# A nanobody against a Kitasatospora STAS domain

The site on this STAS domain-containing protein from Kitasatospora poses a problem of mixed chemistry. Greasy leucine and valine side chains lie among arginines and exposed backbone groups, so a binder must cover nonpolar surface without depriving polar groups of partners. All structures and binding effects described here come from computation, and none from experiment.

Target sequence: MTGPVPAGRKGRGRRPPAPPLQVTATVLPGATVVRLAGEADHVQCRTLEIEFAKVMEGRPARLVVDLSRVTFCDTAGLNSLLRMRGTTETECRLVLAAPSRPVRSLLAVTGTDRVFTISPSIRAALAVPEADPEACGASDG

Starting nanobody: QVQLQESGGGLVQAGGSLRLSCAVSGITVSDLAVYWYRQAPGKQRELVAIILPNGSTNYADSAKGRFTISRDNTKNTVYLQMDNLKPEDTAVYYCNALTQSGDYWGQGTQVTVSS

Backbone model:
Amino acid sequence: MTGPVPAGRKGRGRRPPAPPLQVTATVLPGATVVRLAGEADHVQCRTLEIEFAKVMEGRPARLVVDLSRVTFCDTAGLNSLLRMRGTTETECRLVLAAPSRPVRSLLAVTGTDRVFTISPSIRAALAVPEADPEACGASDG
Amino acid sequence: QVQLQESGGGLVQAGGSLRLSCAVSGITVSDLAVYWYRQAPGKQRELVAIILPNGSTNYADSAKGRFTISRDNTKNTVYLQMDNLKPEDTAVYYCNALTQSGDYWGQGTQVTVSS
């Protein structure tokens, strides 16, 4: 019986380990595009947070996160995106681009599709109007 | 206009409990990701807890087992129940709400835990 996956073991032998999450950043005038590929889960969340912190050192006015090649995302991966949006006082506009089906499903189930700005492509994400300055300014205290 | 107002802070003895409130106006609280953060003197602000629009929660390691974040949609308010408080929990506690249009903060409420 192939039954319940967690029957006294932890994803070993029966399923190959997920490859590391790939994070690639491209700096453009006025924006940084971060492309994610692979699984954004509790195992990979530290890597994701480290790479986001590096990107935020550049203090981009706009951050586009391309989620088109994310094959799996759980609440730990989602929390990393939320924390990035809610960290430090930068006036950064965060846009999620082209979320894959697993990511779209997670966003819908959690209701966070009402929290993030989501665009169908990187090109569309780069064209999103700037956030309301009054709303962004309220976050820096 | 979106506004957040914390309340419920104060002085409490170690081992005691407090319940913080974050009253939200100008937006429906169930549409928000709402965080509690805290900042002790001389330290960086740190995450305590999150509640997502669907009601799912997440906690920092320092809060697990002692703190509970919850939401009352009829009062448009998010709560942080803090039990078994320790002197190291002394900090200003802030609520923070993330929306599509902005990132909103309350003014903070002081929690002081005496030994």
């Amino acid at each position: 019986m192939t039954g319940p996956v967690p029957a006294g073991r932890k994803g070993r032998g029966r399923r190959p380990p997920a490859p590391p999450l790939q994070v690639t950043a491209t700096v453009l005038p006025g924006a940084t595009v971060v492309r994610l590929a692979g699984e954004a889960d509790h195992v990979q969340c530290r890597t994701l947070e480290i790479e986001f912190a590096k990107v935020m050192e550049g203090r981009p006015a706009r951050l586009v996160v391309d989620l088109s090649r994310v094959t799996f995302c759980d609440t730990a991966g989602l929390n990393s995106l939320l924390r990035m949006r809610g960290t430090t006082e930068t006036e950064c506009r965060l846009v999620l681009a082209a979320p894959s089906r697993p990511v779209r499903s997670l966003l819908a189930v959690t209701g966070t599709d009402r929290v993030f700005t989501i665009s169908p492509s990187i090109r569309a994400a780069l064209a999103v109007p700037e956030a309301d300055p009054e709303a962004c300014g309220a976050s820096d205290g | 206009q979106v506004q957040l107002q914390e309340s419920g802070g104060g002085l409490v003895q170690a081992g005691g409990s407090l319940r913080l409130s974050c009253a939200v106006s100008g937006i429906t609280v169930s549409d928000l990701a709402v965080y509690w953060y805290r900042q002790a003197p001389g330290k960086q602000r740190e995450l305590v807890a999150i509640i997502l629009p669907n009601g799912s929660t997440n906690y920092a390691d320092s809060a697990k087992g002692r703190f509970t974040i919850s939401r009352d949609n009829t009062k448009n308010t998010v709560y942080l129940q803090m039990d078994n408080l320790k002197p190291e929990d002394t900090a200003v506690y802030y609520c923070n709400a993330l929306t599509q249009s902005g990132d909103y903060w309350g003014q903070g409420t002081q929690v002081t835990v005496s030994s």

Residues are numbered sequentially along each chain, without an antibody numbering scheme. The site centers on two helical stretches of the target, around Leu82 and Arg85 and from Ala108 to Val115. Each trial alters the working design, the best nanobody so far.

## The CDR1 and CDR3 contacts

In trial 1, Ser30Leu/Asp103Gly is predicted to be tolerated, with no clear gain, and is not kept. Position 30 in CDR1 hydrogen-bonds to target Arg114 through its backbone, which leucine does equally well. In CDR3, Asp103 only grazes target Arg85 and Gly86, so glycine has little to lose.

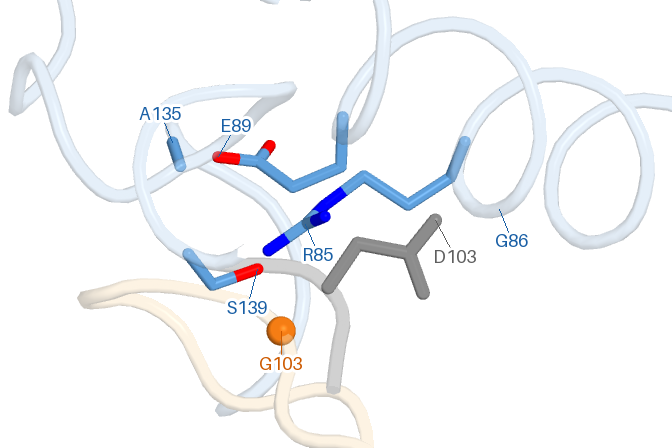
Asp103Gly near target Arg85, Gly86 and Glu89, with the old side chain in gray, the new in orange and target residues in blue. Here and below, any dashes link polar atoms that lie close in one sampled model; only those that persist from model to model count as bonds in the text.

With Leu98Phe/Gln100Met, in trial 2, computed binding goes down. In CDR3, Leu98 rests against target Leu82, Arg85 and Val115, while Gln100 hydrogen-bonds to the backbone of target Asp113 and Phe116. Methionine lacks that amide and phenylalanine needs more room, but the variant cannot be placed reliably, so either explanation is tentative.

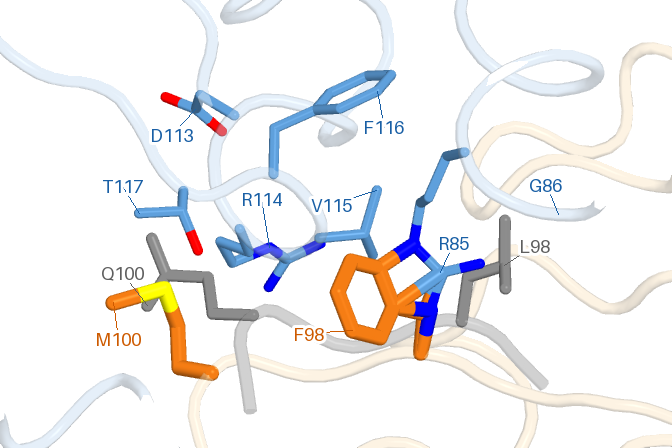
Leu98Phe/Gln100Met with target Arg85, Gly86 and Asp113 to Thr117.

Trial 3, Tyr35Met/Tyr104Phe, is computed to be unfavorable, and its binding geometry is uncertain. Tyr35 in CDR1 lies against target Leu82 and hydrogen-bonds to its backbone, a bond that methionine cannot reproduce. Tyr104 in CDR3 has no persistent contact, making position 35 the likelier cause.

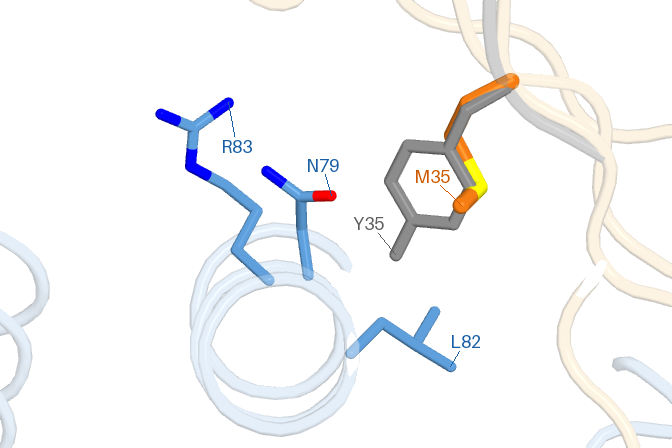
Tyr35Met laid onto the earlier pose, near target Asn79, Leu82 and Arg83.

Trial 4 introduces Thr99Ser/Asp103Asn, and the modelled interface improves. Serine keeps the backbone hydrogen bond to target Arg85, while neutral Asn103 brushes target Glu89, which an aspartate might repel. Nearby, the binder's Gln100 trades packing on target Val115 for a backbone bond with Arg114. Both substitutions enter the working design.

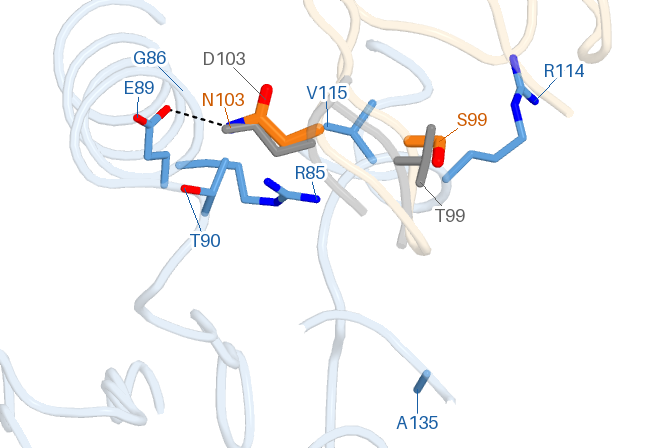
Thr99Ser/Asp103Asn with target Arg85, Glu89, Arg114 and Val115.

Computed binding goes down sharply with Ser30Met/Ser99Asp in trial 5, and no dependable pose emerges. Both serines bond through their backbones, to target Arg114 and Arg85 respectively, so these contacts do not explain the loss. Since position 30 accepted leucine earlier, the new charge at 99 is the stronger suspect.

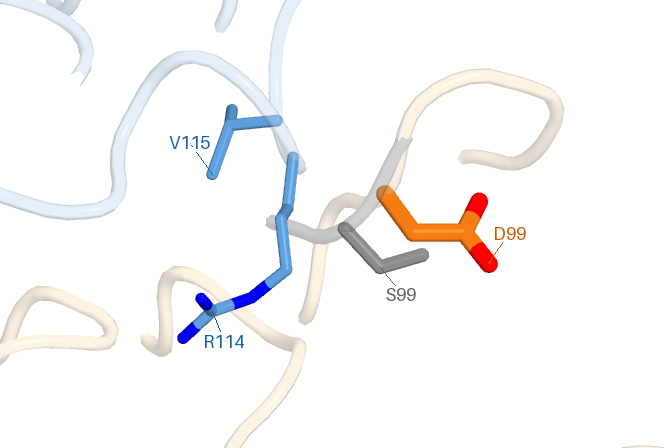
Ser99Asp with target Arg114 and Val115.

Ala33Phe/Asn103Gly, in trial 6, is predicted to be severely damaging and leaves the pose unresolved. Ala33 in CDR1 sits against target Val115, where a phenyl ring may not fit. Glycine also gives up the light contacts of Asn103 around target Glu89.

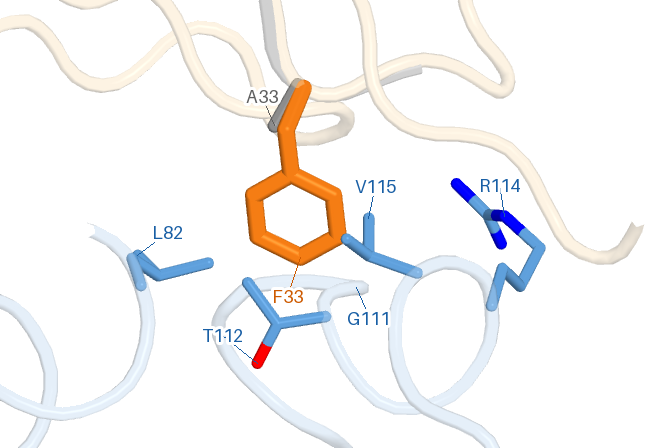
Ala33Phe laid onto the earlier pose, near target Leu82, Arg114 and Val115.

In trial 7, Ala33Val/Gln100Lys is computed to be favorable. Valine reaches target Leu82 as well as Val115, suggesting room for modest nonpolar growth. Gln100 made backbone bonds with target Arg114, Val115 and Thr117; Lys100 instead bonds through its backbone to Arg85 and packs against Val115. The pair is carried forward, its separate contributions unknown.

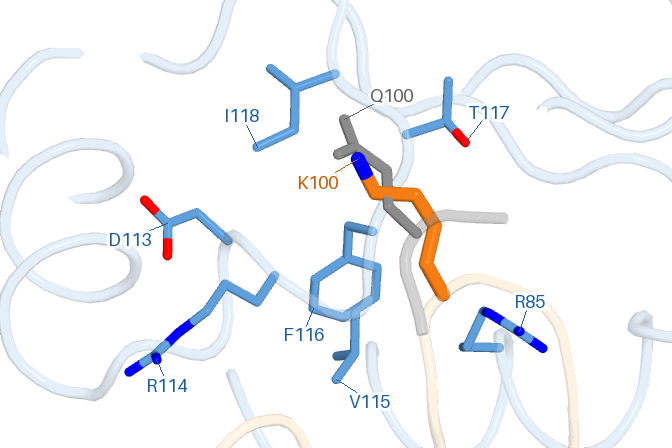
Gln100Lys with target Arg85 and Asp113 to Ile118.

## CDR2 and the neighboring loops

The modelled interface deteriorates greatly in trial 8, with Tyr35Phe/Leu52Lys. Tyr35 now scarcely reaches target Leu82, whereas Leu52 in CDR2 covers target Thr110 and Thr112. Burying a charge there could be costly, although without a trustworthy pose the missing tyrosine hydroxyl cannot be ruled out.

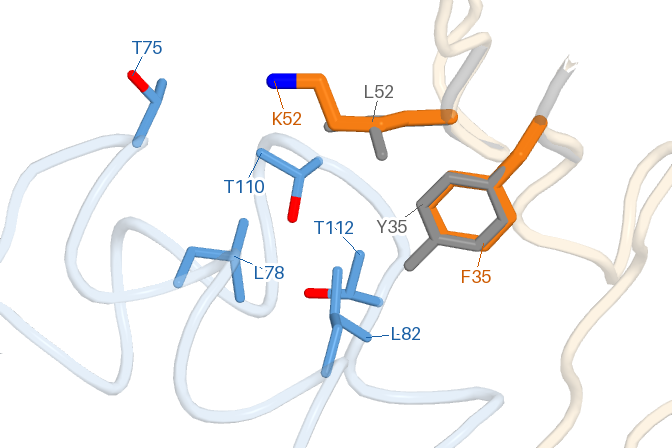
Tyr35Phe/Leu52Lys laid onto the earlier pose, near target Leu82, Thr110 and Thr112.

Trial 9 restores two starting residues through Ser99Thr/Lys100Gln, and computed binding goes down steeply. Threonine retains the backbone bond to target Arg85. Glutamine, however, loses the lysine's bond to Arg85 and its packing on target Val115, and merely skims the surface. Position 100 is thus the likelier cause, perhaps because glutamine fits differently once Val33 is present.

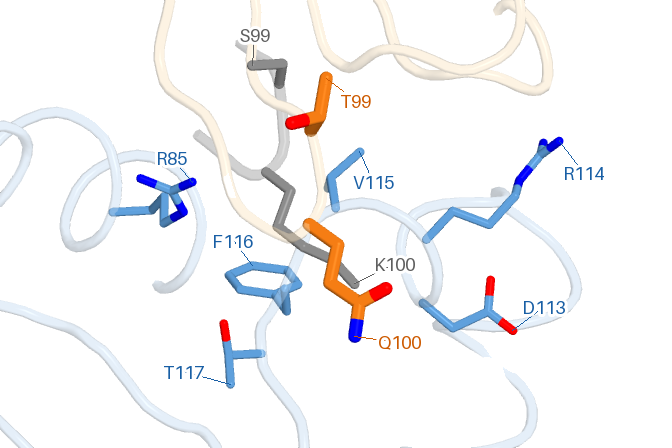
Ser99Thr/Lys100Gln with target Arg85 and Asp113 to Thr117.

Asn54Phe, in trial 10, is predicted to be advantageous and joins the working design. This CDR2 position gives up its hydrogen bond and packing with target Val109 but keeps its backbone bond and packing with Thr110. The ring also covers target Gly111 and Arg114. Covering this surface appears to be worth more than the lost polar contact.

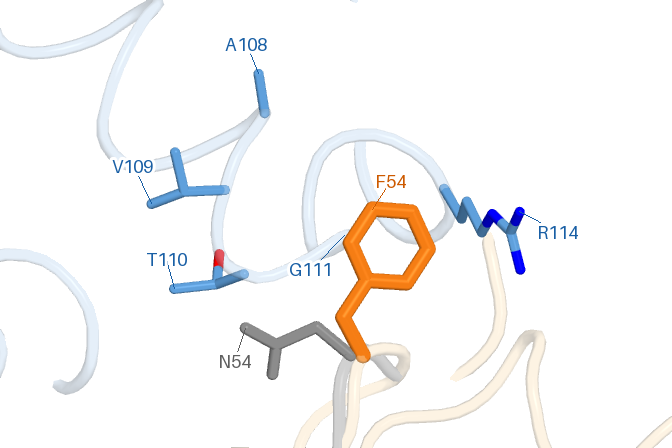
Asn54Phe with target Ala108 to Gly111 and Arg114.

In trial 11, Phe54Tyr/Gly102Leu is computed to be strongly unfavorable. Tyrosine preserves the ring's contacts and even adds a hydrogen bond to target Arg114. In CDR3, however, Leu102 loses the glycine's backbone bond to target Arg85, and the binder's Lys100 loses the one it has by now formed with Arg114. Leucine may distort a loop that relies on glycine's flexibility, though a cost from tyrosine remains possible.

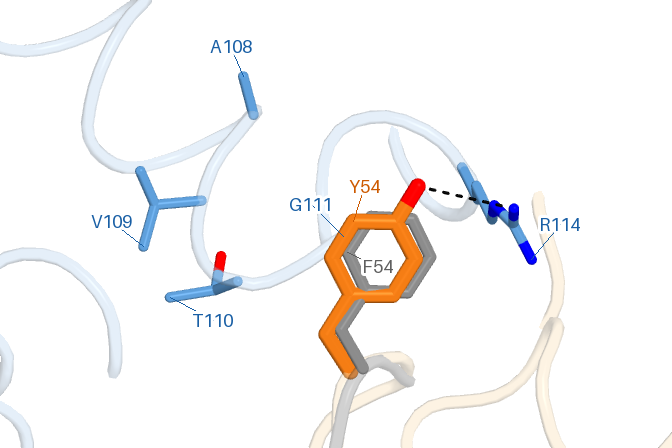
Phe54Tyr with target Ala108 to Gly111 and Arg114.

Computed binding is essentially unchanged by Asp31Phe/Phe54Leu in trial 12, which is not retained. Phe31 in CDR1 replaces a salt bridge to target Arg114 with packing. Leu54 no longer reaches Arg114 but still covers target Thr110 and Gly111. In this combination, neither the salt bridge nor a ring at 54 seems essential.

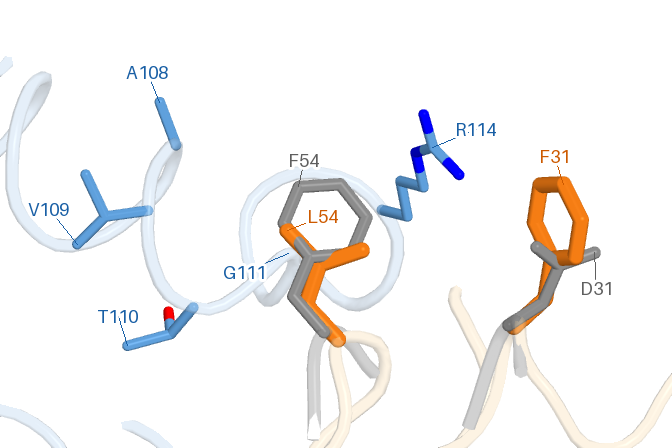
Asp31Phe/Phe54Leu with target Ala108 to Gly111 and Arg114.

## The CDR3 loop beside target Arg85

With Lys100Ala/Asn103Gly, in trial 13, the modelled interface deteriorates markedly. Alanine is too short to reproduce the lysine's packing along target Arg114, Val115 and Phe116, and positions 100 and 102 both lose their backbone bonds to Arg85. Asn103, now bonded to the backbone of target Gly86 and resting on Glu89, gives way to a glycine that bonds only to Glu89. The loop seems to lose support on both sides.

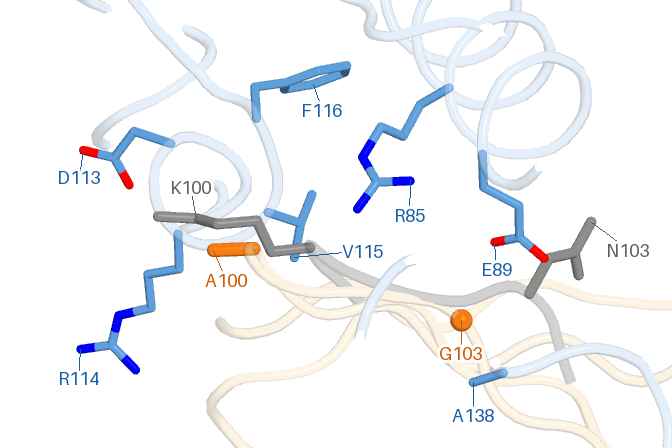
Lys100Ala/Asn103Gly with target Arg85, Glu89 and Asp113 to Phe116.

Trial 14, Leu98Gly/Ser101Asn, is predicted to be highly damaging. Leu98 packs on target Gly86 in the working design, whereas glycine hardly meets the target; position 101 is peripheral with either residue. The nanobody shifts, separating Val33 from target Leu82 and Lys100 from its bond to Arg85. The leucine may therefore act as a brace.

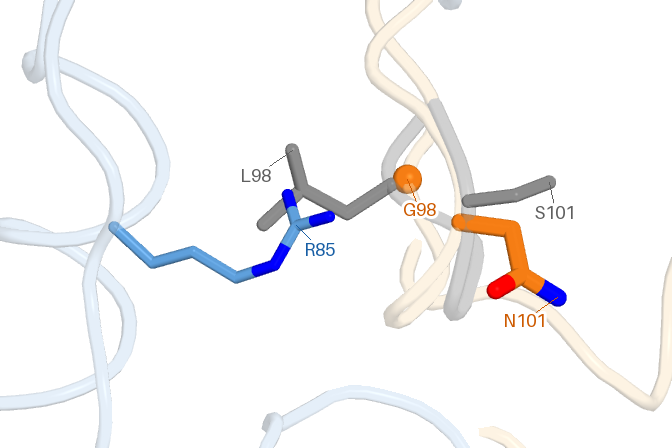
Leu98Gly/Ser101Asn near target Arg85, with the old binder laid onto the new pose.

Ser101Arg is predicted to be tolerated in trial 15, but brings no gain and is set aside. Like serine, arginine only brushes target Arg85. The binder's Gly102 loses its bond to Arg85 at no evident cost, so that bond alone is unlikely to explain the earlier declines.

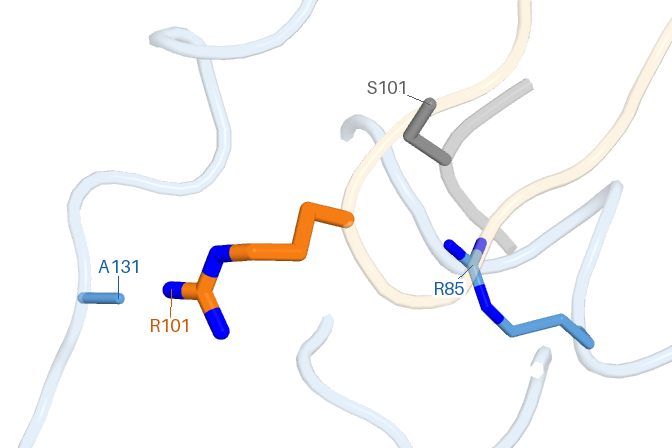
Ser101Arg with target Arg85 and Ala131.

## The surface around target Thr110 and Thr112

In trial 16, Leu52Ile/Pro53Gly makes computed binding go down substantially, and no credible pose is found. Leu52 and Pro53 together cover target Thr110, Gly111 and Thr112. Isoleucine branches closer to the backbone, and glycine removes proline's rigidity and contact surface, so either could unsettle CDR2.

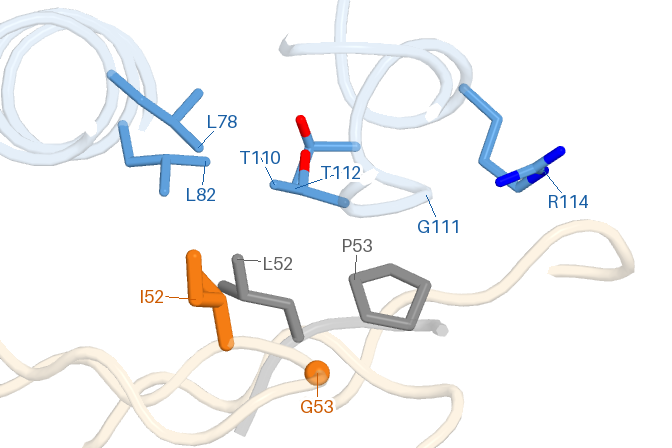
Leu52Ile/Pro53Gly with target Thr110 to Thr112 and Arg114.

Asp31Tyr/Leu52Met, in trial 17, is computed to be unfavorable. Tyrosine exchanges the salt bridge to target Arg114 for packing, while methionine keeps the threonine contacts and extends to target Leu78. Across the interface, the binder's Lys100 leaves target Phe116 and Gly102 loses its bond to Arg85. Added contact around CDR2 may come at the expense of CDR3's fit.

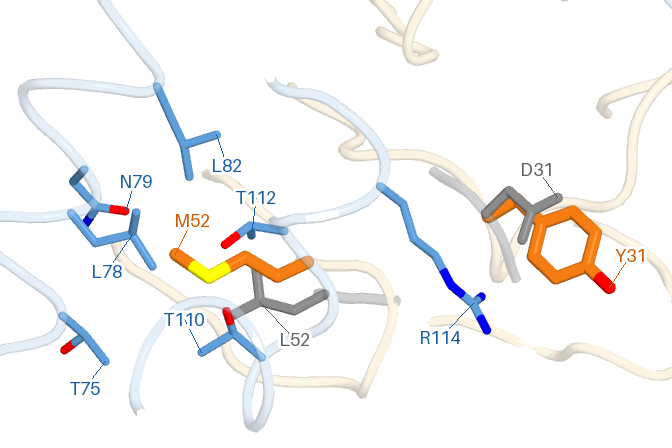
Asp31Tyr/Leu52Met with target Leu78, Thr110, Thr112 and Arg114.

## What the site asks of a binder

The best design overall is that of trial 10, carrying Ala33Val/Asn54Phe/Thr99Ser/Gln100Lys/Asp103Asn. Its computed binding is far better than that of the starting nanobody, although the modelled interface is only moderately certain.

Final nanobody: QVQLQESGGGLVQAGGSLRLSCAVSGITVSDLVVYWYRQAPGKQRELVAIILPFGSTNYADSAKGRFTISRDNTKNTVYLQMDNLKPEDTAVYYCNALSKSGNYWGQGTQVTVSS

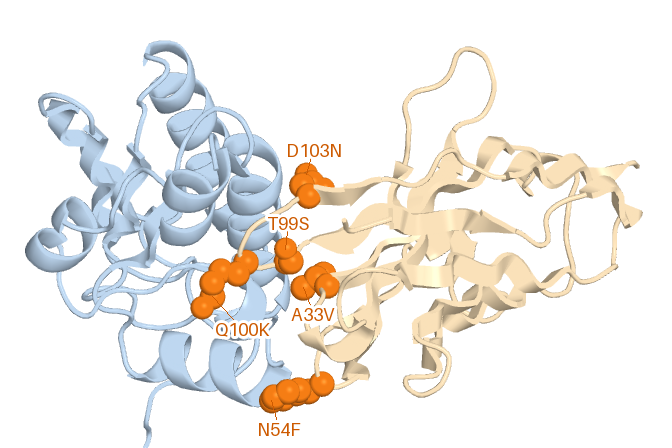
The final complex, with the target in pale blue, the binder in pale orange and side chains that differ from the start as orange spheres.

The predictions favor well-fitted nonpolar residues in CDR1 and CDR2: valine at 33 against target Leu82 and Val115, leucine and proline at 52 and 53 over target Thr110 to Thr112, and phenylalanine, or possibly leucine, at 54. Only Asn54Phe shows a benefit in isolation; the other preferences are inferred from paired substitutions.

In CDR3, they favor leucine at 98, serine at 99, a long lysine at 100 along target Arg114 to Phe116, glycine at 102 and neutral asparagine at 103 beside target Glu89. This arrangement presents the loop's backbone to target Arg85. Binder positions 30, 31 and 101 appear more permissive.

The predictions argue against bulk at 33 or 102, charge at 52, an acid at 99, replacing Tyr35, and stripping the side chains from 53, 98 or 100. An added hydrogen bond or wider contact does not guarantee better computed binding, and is best judged by whether the other loops keep their fit.